Researcher: Our target is a HicA family addiction module toxin: MAKARQVRAALERDGWRLVRQTGSHRLYRKGEMTAVFAFHDREDIGRPMMARIARQFGYTLEELRRMV
The starting antibody Fv is VH: EVQLVESGPALVKPTQTLTLTCSFSGFSLSSDDFQASWIRQPPGKALEWLALIDQFLGKDYITYSSSLKTRLTISKDTSKSQVVLTMTNMDPVDTATYYCARVSMTEETVQLYFDLWGRGTLVTVSS VL: QPVLTQPPSASGTPGQRVTISCSGSSSNIGRFGVSWYQQVPGTAPKLLIYGNNKRPSGVPDRFSGSKSATSASLAISGLQSEDEADYYCAAIDGRNPNVLVFGGGTKLTVL

Structure prediction before any mutation:
Amino acid sequence: MAKARQVRAALERDGWRLVRQTGSHRLYRKGEMTAVFAFHDREDIGRPMMARIARQFGYTLEELRRMV
Amino acid sequence: EVQLVESGPALVKPTQTLTLTCSFSGFSLSSDDFQASWIRQPPGKALEWLALIDQFLGKDYITYSSSLKTRLTISKDTSKSQVVLTMTNMDPVDTATYYCARVSMTEETVQLYFDLWGRGTLVTVSS
Amino acid sequence: QPVLTQPPSASGTPGQRVTISCSGSSSNIGRFGVSWYQQVPGTAPKLLIYGNNKRPSGVPDRFSGSKSATSASLAISGLQSEDEADYYCAAIDGRNPNVLVFGGGTKLTVL
């Protein structure tokens, strides 16, 4: 279990750049890929949600978990 | 038991818009998370993936085949437990059997795979 | 070039072991894995293998799967006449993990 801010920070460390933010919805870009991170920073991210985020940002679950 | 049944017209004229419906039974699209895809197969040819809809925690995430994305729309009607595919500007080369399929995901590699298929519906595009 | 390449045909005699290959890349098969589908002529496809080597309930253990960094293999041991079908591999595109692709299919003939 990780906080959403920890997951978001890991994505930013791996080169995802924030392009636009509306409330808790953050649009990110890395190269030609874009993805939306739409979680409140204090939200707990469990394993099923971590897997969905990994897929959206182009990682395996194992890869994303190692980054956080 | 979950079942998927495709329905729609058997014959479409060139330039018309095709609308196909995939009816789910055995769970509720209004309250359950789910993933579904449309796949087609021209007679005697290979399977071709068309679209993915992923309903997760009240939000829809949609992806299309890159070659067809300007012609495709996938949506859902939760009150009827249906997933709908619309394909514009039909052409005879679009003649195919169209399948809907339930999609599942492995945990570690987040591999998507099609664990349940409908029977398919043949759509012929001809004048 | 197709993203996933399969031989167009394969054959064997009853009781033999047959393998069907699926060539991809490190960014799709190597990273995200492969699934396999059996399609008996005139019917819808059916899931045969997921997660590279896992069988869903009801699939006999004579079907098995494996993968390397760039390719995958479906093996059928103890070949039976009802195994005559088309076999498809599928994977994530690798450029966009939400985009799926199928191989071209392999027609298996049981002699």
How does it sit?

Modeller: It lies against a helical patch of the target. With each chain numbered sequentially, VH Asp54 forms salt bridges with target Arg52 and Arg55, and VH Glu107 and Glu108 with target Arg47. The VL loops reach target Arg55 and the stretch from Gly58 to Glu63. These structures are computed, as is every gain or loss of binding, and nothing is measured.

Researcher: Suppose the first trial introduces VH Val110Ile. What happens to binding?

Modeller: It would probably weaken. Val110 in CDR-H3 rests against target Ala51 and Arg55, while the isoleucine variant has no reliable pose. The space may be too tight for an extra carbon.

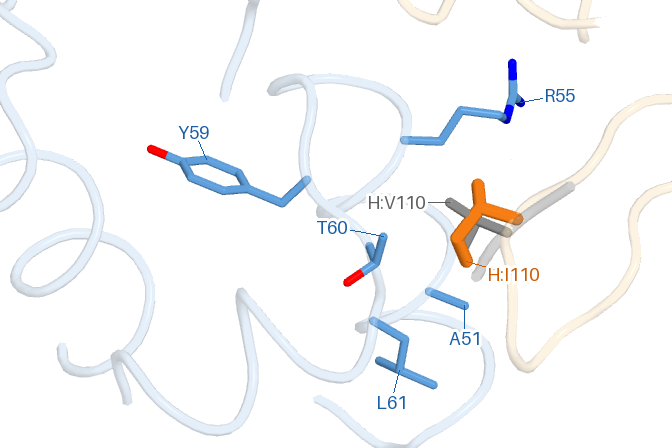
VH Val110Ile near target Ala51, Arg55 and Thr60, with the old side chain gray, the new one orange and target residues blue. Each close-up shows one of several predicted models, with close polar atoms joined by dashes; the text follows the consensus of the predictions, so the two can differ.

Researcher: True or false: VH Gln55Pro strengthens binding.

Modeller: True, predicted binding improves, and this becomes the parent. The CDR-H2 glutamine has no lasting target contact, and proline only grazes target Arg52. VH Leu57 gains packing against target Phe39, so the benefit may come through loop shape.

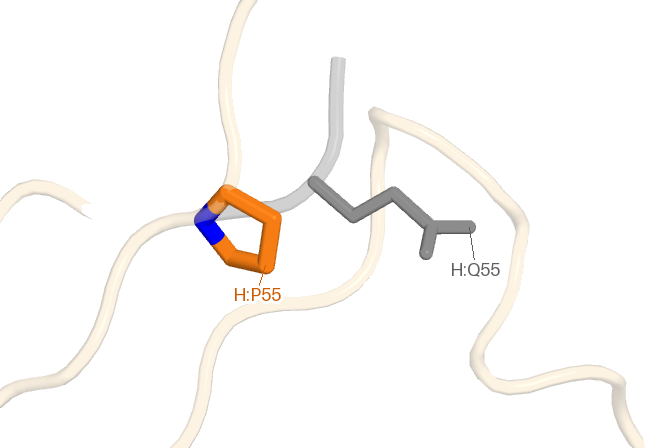
VH Gln55Pro, with no target residue near enough to draw.

Researcher: Briefly: VH Phe56Asp and binding?

Modeller: It is predicted to impair it badly. The CDR-H2 ring lies against target Met49, Arg52 and Gln56, and with aspartate no convincing pose emerges. Even beside an arginine, a small carboxylate apparently cannot replace that broad nonpolar surface.

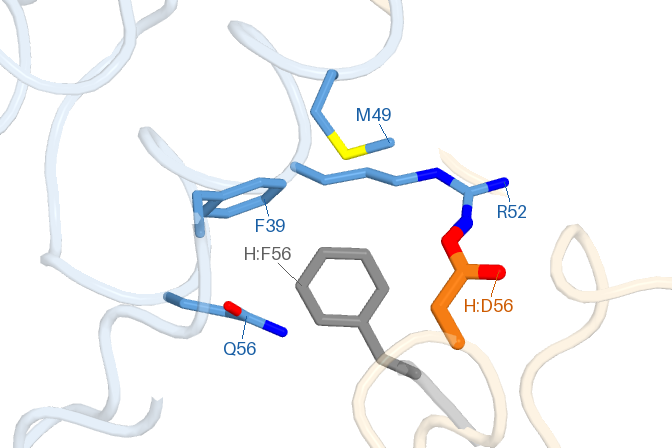
VH Phe56Asp with target Phe39, Met49, Arg52 and Gln56.

Researcher: Predict the consequence of VL Arg31Tyr for target engagement.

Modeller: Probably much weaker engagement. This CDR-L1 arginine hydrogen-bonds to the backbone of target Gly58 and forms a salt bridge with target Glu63. Tyrosine lacks the charge, which may be why the variant finds no dependable placement.

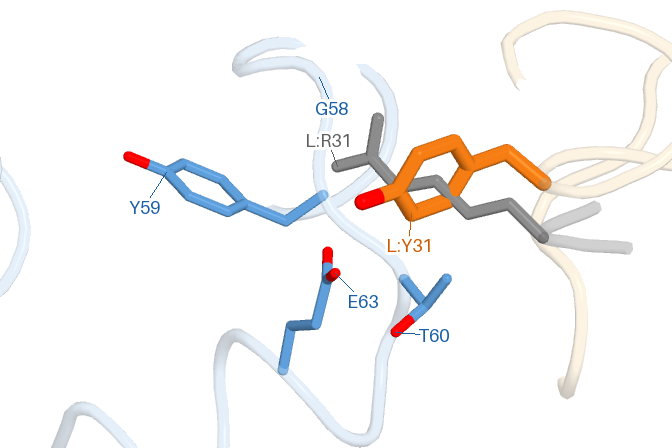
VL Arg31Tyr with target Gly58, Tyr59, Thr60 and Glu63.

Researcher: Does VH Met105Gly cost us anything in binding?

Modeller: Yes, a large loss is expected. The CDR-H3 methionine nestles against target Ala51, Arg52 and Arg55, whereas the glycine variant's pose is uncertain. Removing the side chain plausibly leaves a gap and loosens the loop.

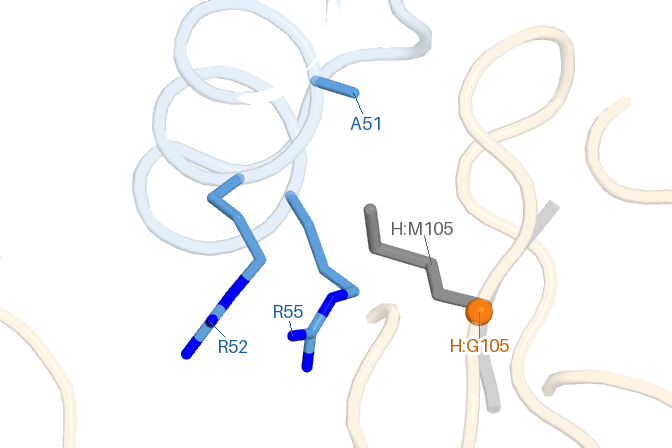
VH Met105Gly with target Ala51, Arg52 and Arg55.

Researcher: Explain whether VH Thr106Val gains or loses affinity compared with the parent.

Modeller: It gains predicted affinity and is carried forward. Neither residue touches the target consistently, but VH Val110 now also packs against target Thr60. Exchanging a hydroxyl for a methyl may subtly reposition CDR-H3.

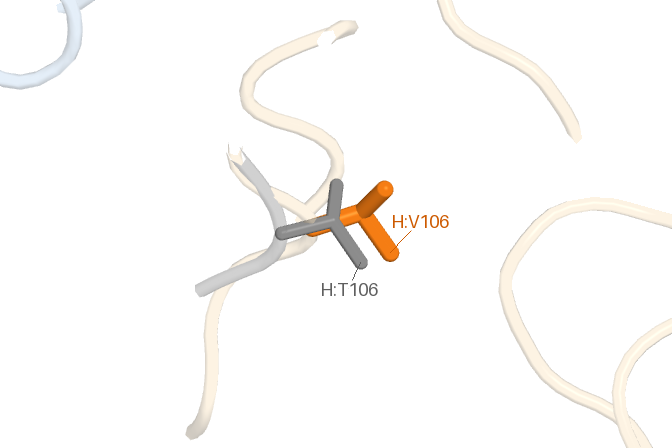
VH Thr106Val, with no target residue within drawing range.

Researcher: Suppose we introduce VL Phe32Pro. What happens to binding?

Modeller: It would probably weaken sharply. Phe32 in CDR-L1 covers target Tyr59 and Thr60, and the proline variant cannot be placed with confidence. Both the missing aromatic ring and proline's constraint on the backbone could contribute.

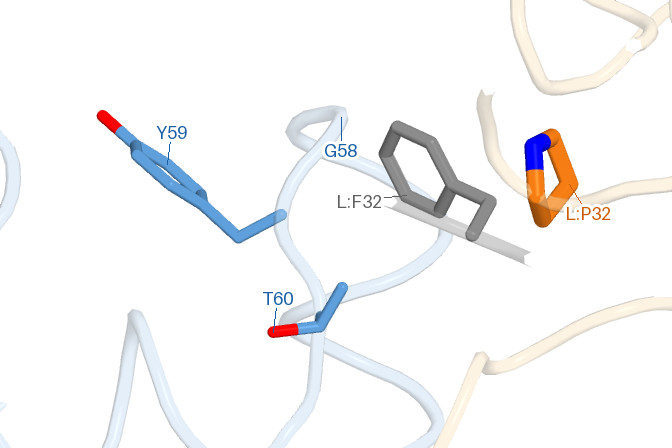
VL Phe32Pro with target Gly58, Tyr59 and Thr60.

Researcher: True or false: VH Gln111Leu strengthens binding.

Modeller: True, modelled binding improves, giving a new parent. Neither side chain at this CDR-H3 position keeps hold of the target, so the contacts do not explain the gain.

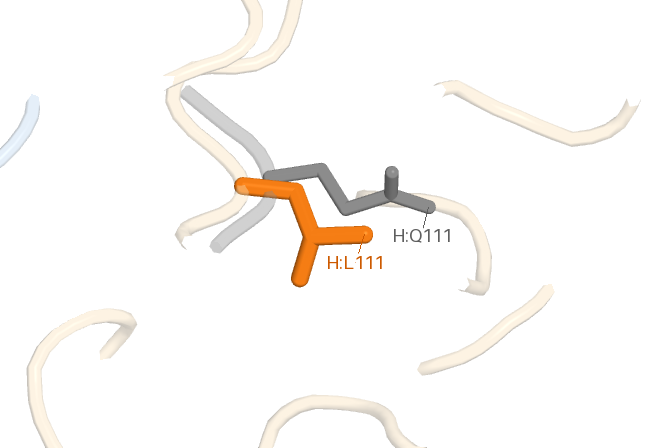
VH Gln111Leu, with no target residue close enough to show.

Researcher: Briefly: VH Gln35Trp and binding?

Modeller: It likely impairs it. The CDR-H1 glutamine hydrogen-bonds to target Arg55. Tryptophan instead leans on target Arg52 and Arg55, while VH Met105 loses its packing with Arg55. The bulky ring may gain contact at its neighbour's expense.

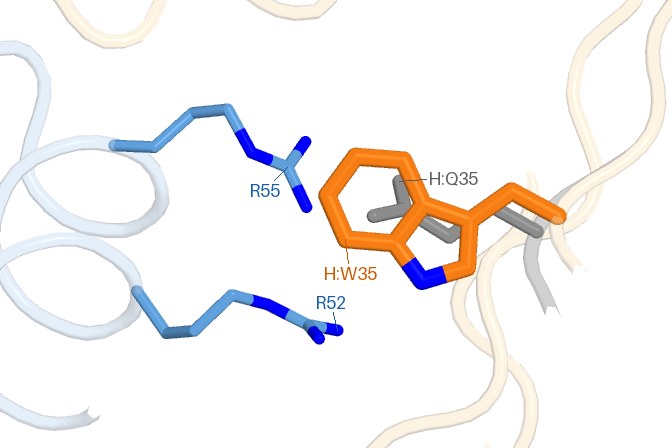
VH Gln35Trp with target Arg52 and Arg55.

Researcher: Predict the consequence of VH Val110Gly for engagement.

Modeller: Probably far weaker engagement. Valine fits against target Ala51, Arg55 and Thr60, but glycine merely brushes Arg55. Target Leu61 also loses its packing with VH Glu107 and its backbone hydrogen bond with VH Glu108, suggesting that valine helps seat the loop.

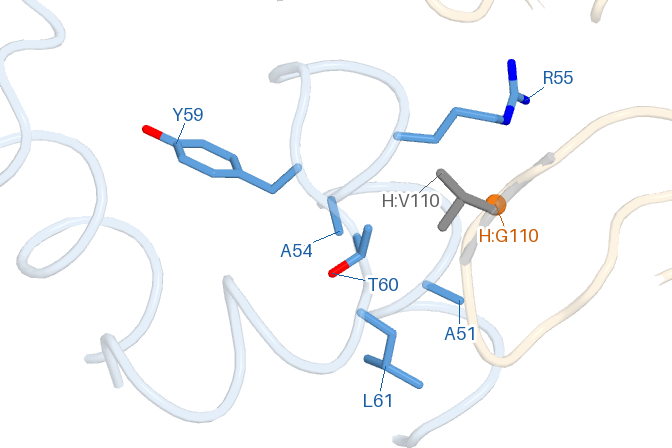
VH Val110Gly with target Ala51, Arg55, Thr60 and Leu61.

Researcher: Does VL Pro97Asn cost us any binding?

Modeller: Yes, predicted binding falls. The CDR-L3 proline sits against target Arg55 and Gly58, while asparagine ends up skimming target Met33 and Thr34, which points to a shifted pose. VH Phe56, Leu57 and Tyr61 gain contacts, but Leu57 leaves target Phe39, VH Met105 leaves target Ala51, and VH Gln35 loses its hydrogen bond to target Arg55. Proline may help fix the orientation.

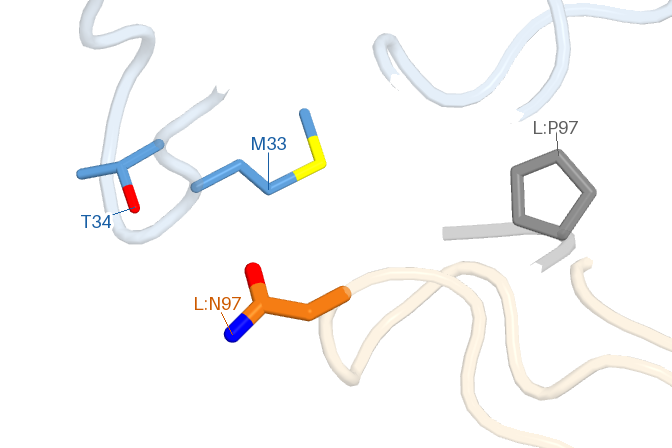
VL Pro97Asn with target Met33 and Thr34, the old binder laid onto the new pose.

Researcher: Explain whether VH Leu52Tyr gains or loses affinity against the parent.

Modeller: It loses predicted affinity. Both CDR-H2 residues make only glancing contact with target Arg55, so the larger ring probably acts by disturbing its neighbours. VH Gln35 loses its bond to Arg55, VH Met105 leaves target Arg52, and VH Leu57 moves from target Phe39 to Met49. VH Glu108 gains a salt bridge with target Arg47 but nears the like charge of target Glu62.

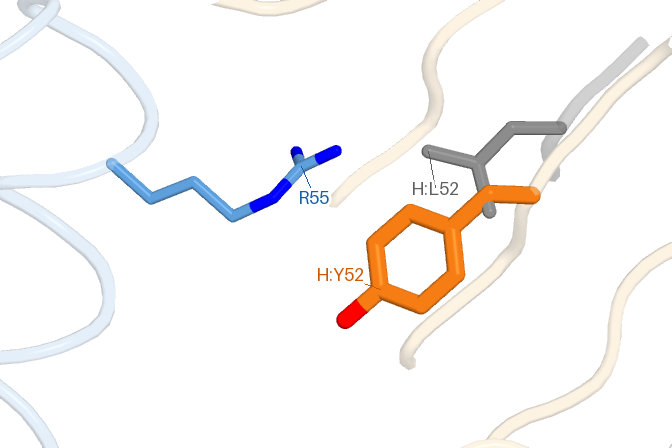
VH Leu52Tyr with target Arg55.

Researcher: Suppose VH Leu112Trp goes in. What happens to binding?

Modeller: It would probably weaken greatly. Both CDR-H3 side chains pack against target Arg55, but with tryptophan, VH Glu107 leaves target Leu61 and VL Phe32 leaves target Tyr59. The added bulk may wedge the surfaces apart, and a salt bridge gained between VH Glu108 and target Arg47 does not compensate.

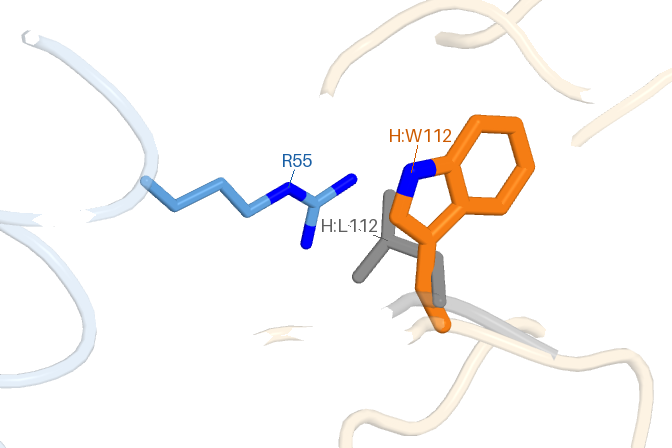
VH Leu112Trp with target Arg55.

Researcher: True or false: VH Val110Ala strengthens binding.

Modeller: False; predicted binding gets much weaker. Alanine keeps valine's contact with target Arg55 but misses Ala51 and Thr60, and VH Glu107 comes off target Leu61. Taken with glycine and isoleucine, this suggests a space closely matched to valine.

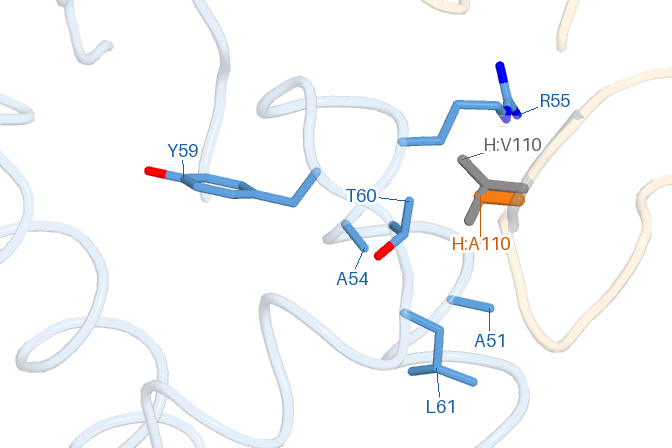
VH Val110Ala with target Ala51, Arg55, Thr60 and Leu61.

Researcher: Briefly: VH Asp54Gln and binding?

Modeller: Severe impairment is expected. The CDR-H2 aspartate forms salt bridges with target Arg52 and Arg55, whereas neutral glutamine hardly reaches Arg55. VH Gln35 also loses its bond to Arg55, and VH Met105 its packing with Arg52. The negative charge probably holds these arginines in place.

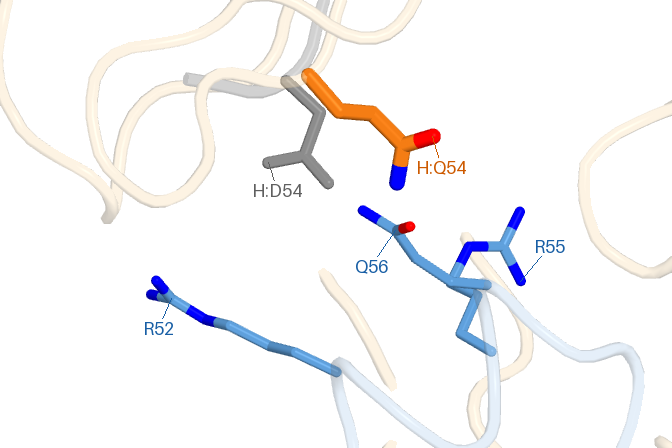
VH Asp54Gln with target Arg52, Arg55 and Gln56.

Researcher: Predict the consequence of VH Pro55Val for engagement.

Modeller: Probably stronger engagement, and the substitution is kept. Valine gives up proline's faint contact with target Arg52. However, VH Asp54 gains packing against Arg52, VH Phe56 against target Pro48, and VH Leu57 against target Met49 in place of Phe39. VH Gln35 and Met105 lose their contacts with target Arg55. Since proline and valine each improve the prediction while scarcely meeting the target, this position probably tunes how CDR-H2 sits.

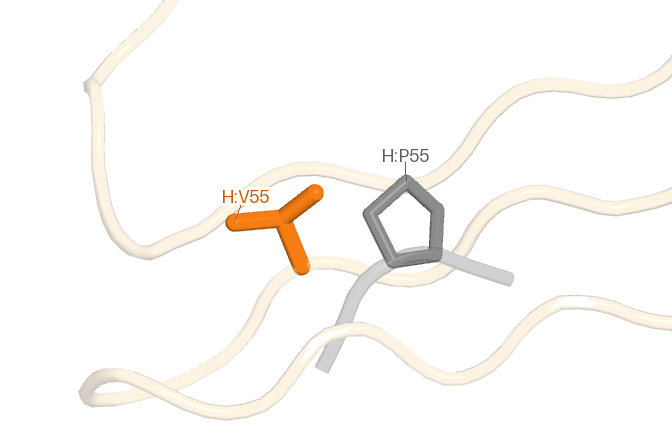
VH Pro55Val, with no target residue near enough to appear.

Researcher: Which design is best overall?

Modeller: The one carrying VH Gln55Val/Thr106Val/Gln111Leu: VH: EVQLVESGPALVKPTQTLTLTCSFSGFSLSSDDFQASWIRQPPGKALEWLALIDVFLGKDYITYSSSLKTRLTISKDTSKSQVVLTMTNMDPVDTATYYCARVSMVEETVLLYFDLWGRGTLVTVSS VL: QPVLTQPPSASGTPGQRVTISCSGSSSNIGRFGVSWYQQVPGTAPKLLIYGNNKRPSGVPDRFSGSKSATSASLAISGLQSEDEADYYCAAIDGRNPNVLVFGGGTKLTVL
Its predicted binding is far better than the starting design's, and its interface is modelled with confidence.

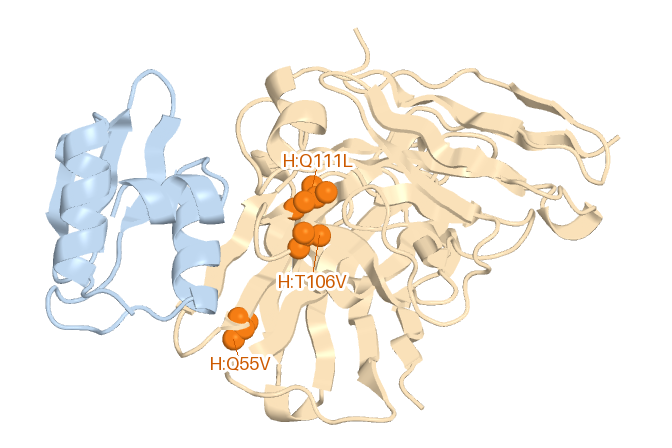
The final complex, with the target pale blue, the binder pale orange and the side chains that differ from the start as orange spheres.

Researcher: What does this target want from a binder?

Modeller: The predictions favor complementary charges surrounded by well-fitted nonpolar side chains. That means an acid at VH 54 for target Arg52 and Arg55, and arginine at VL 31 for target Glu63 and the Gly58 backbone. VH Glu107 and Glu108 also pair with target Arg47, though no trial changes them.

For packing, they favor aromatic rings at VH 56, over target Met49 and Arg52, and at VL 32, over target Tyr59 and Thr60. Around target Ala51 and Arg55, they favor methionine at VH 105, valine at VH 110, leucine at VH 112 and proline at VL 97.

They argue against removing the charges at VH 54 or VL 31, shrinking the packing side chains, resizing VH Val110, or putting large aromatics at VH 35, 52 or 112. The predicted gains all come from nonpolar residues at VH 55, 106 and 111, which have little or no target contact themselves but sit beside residues that carry the interface.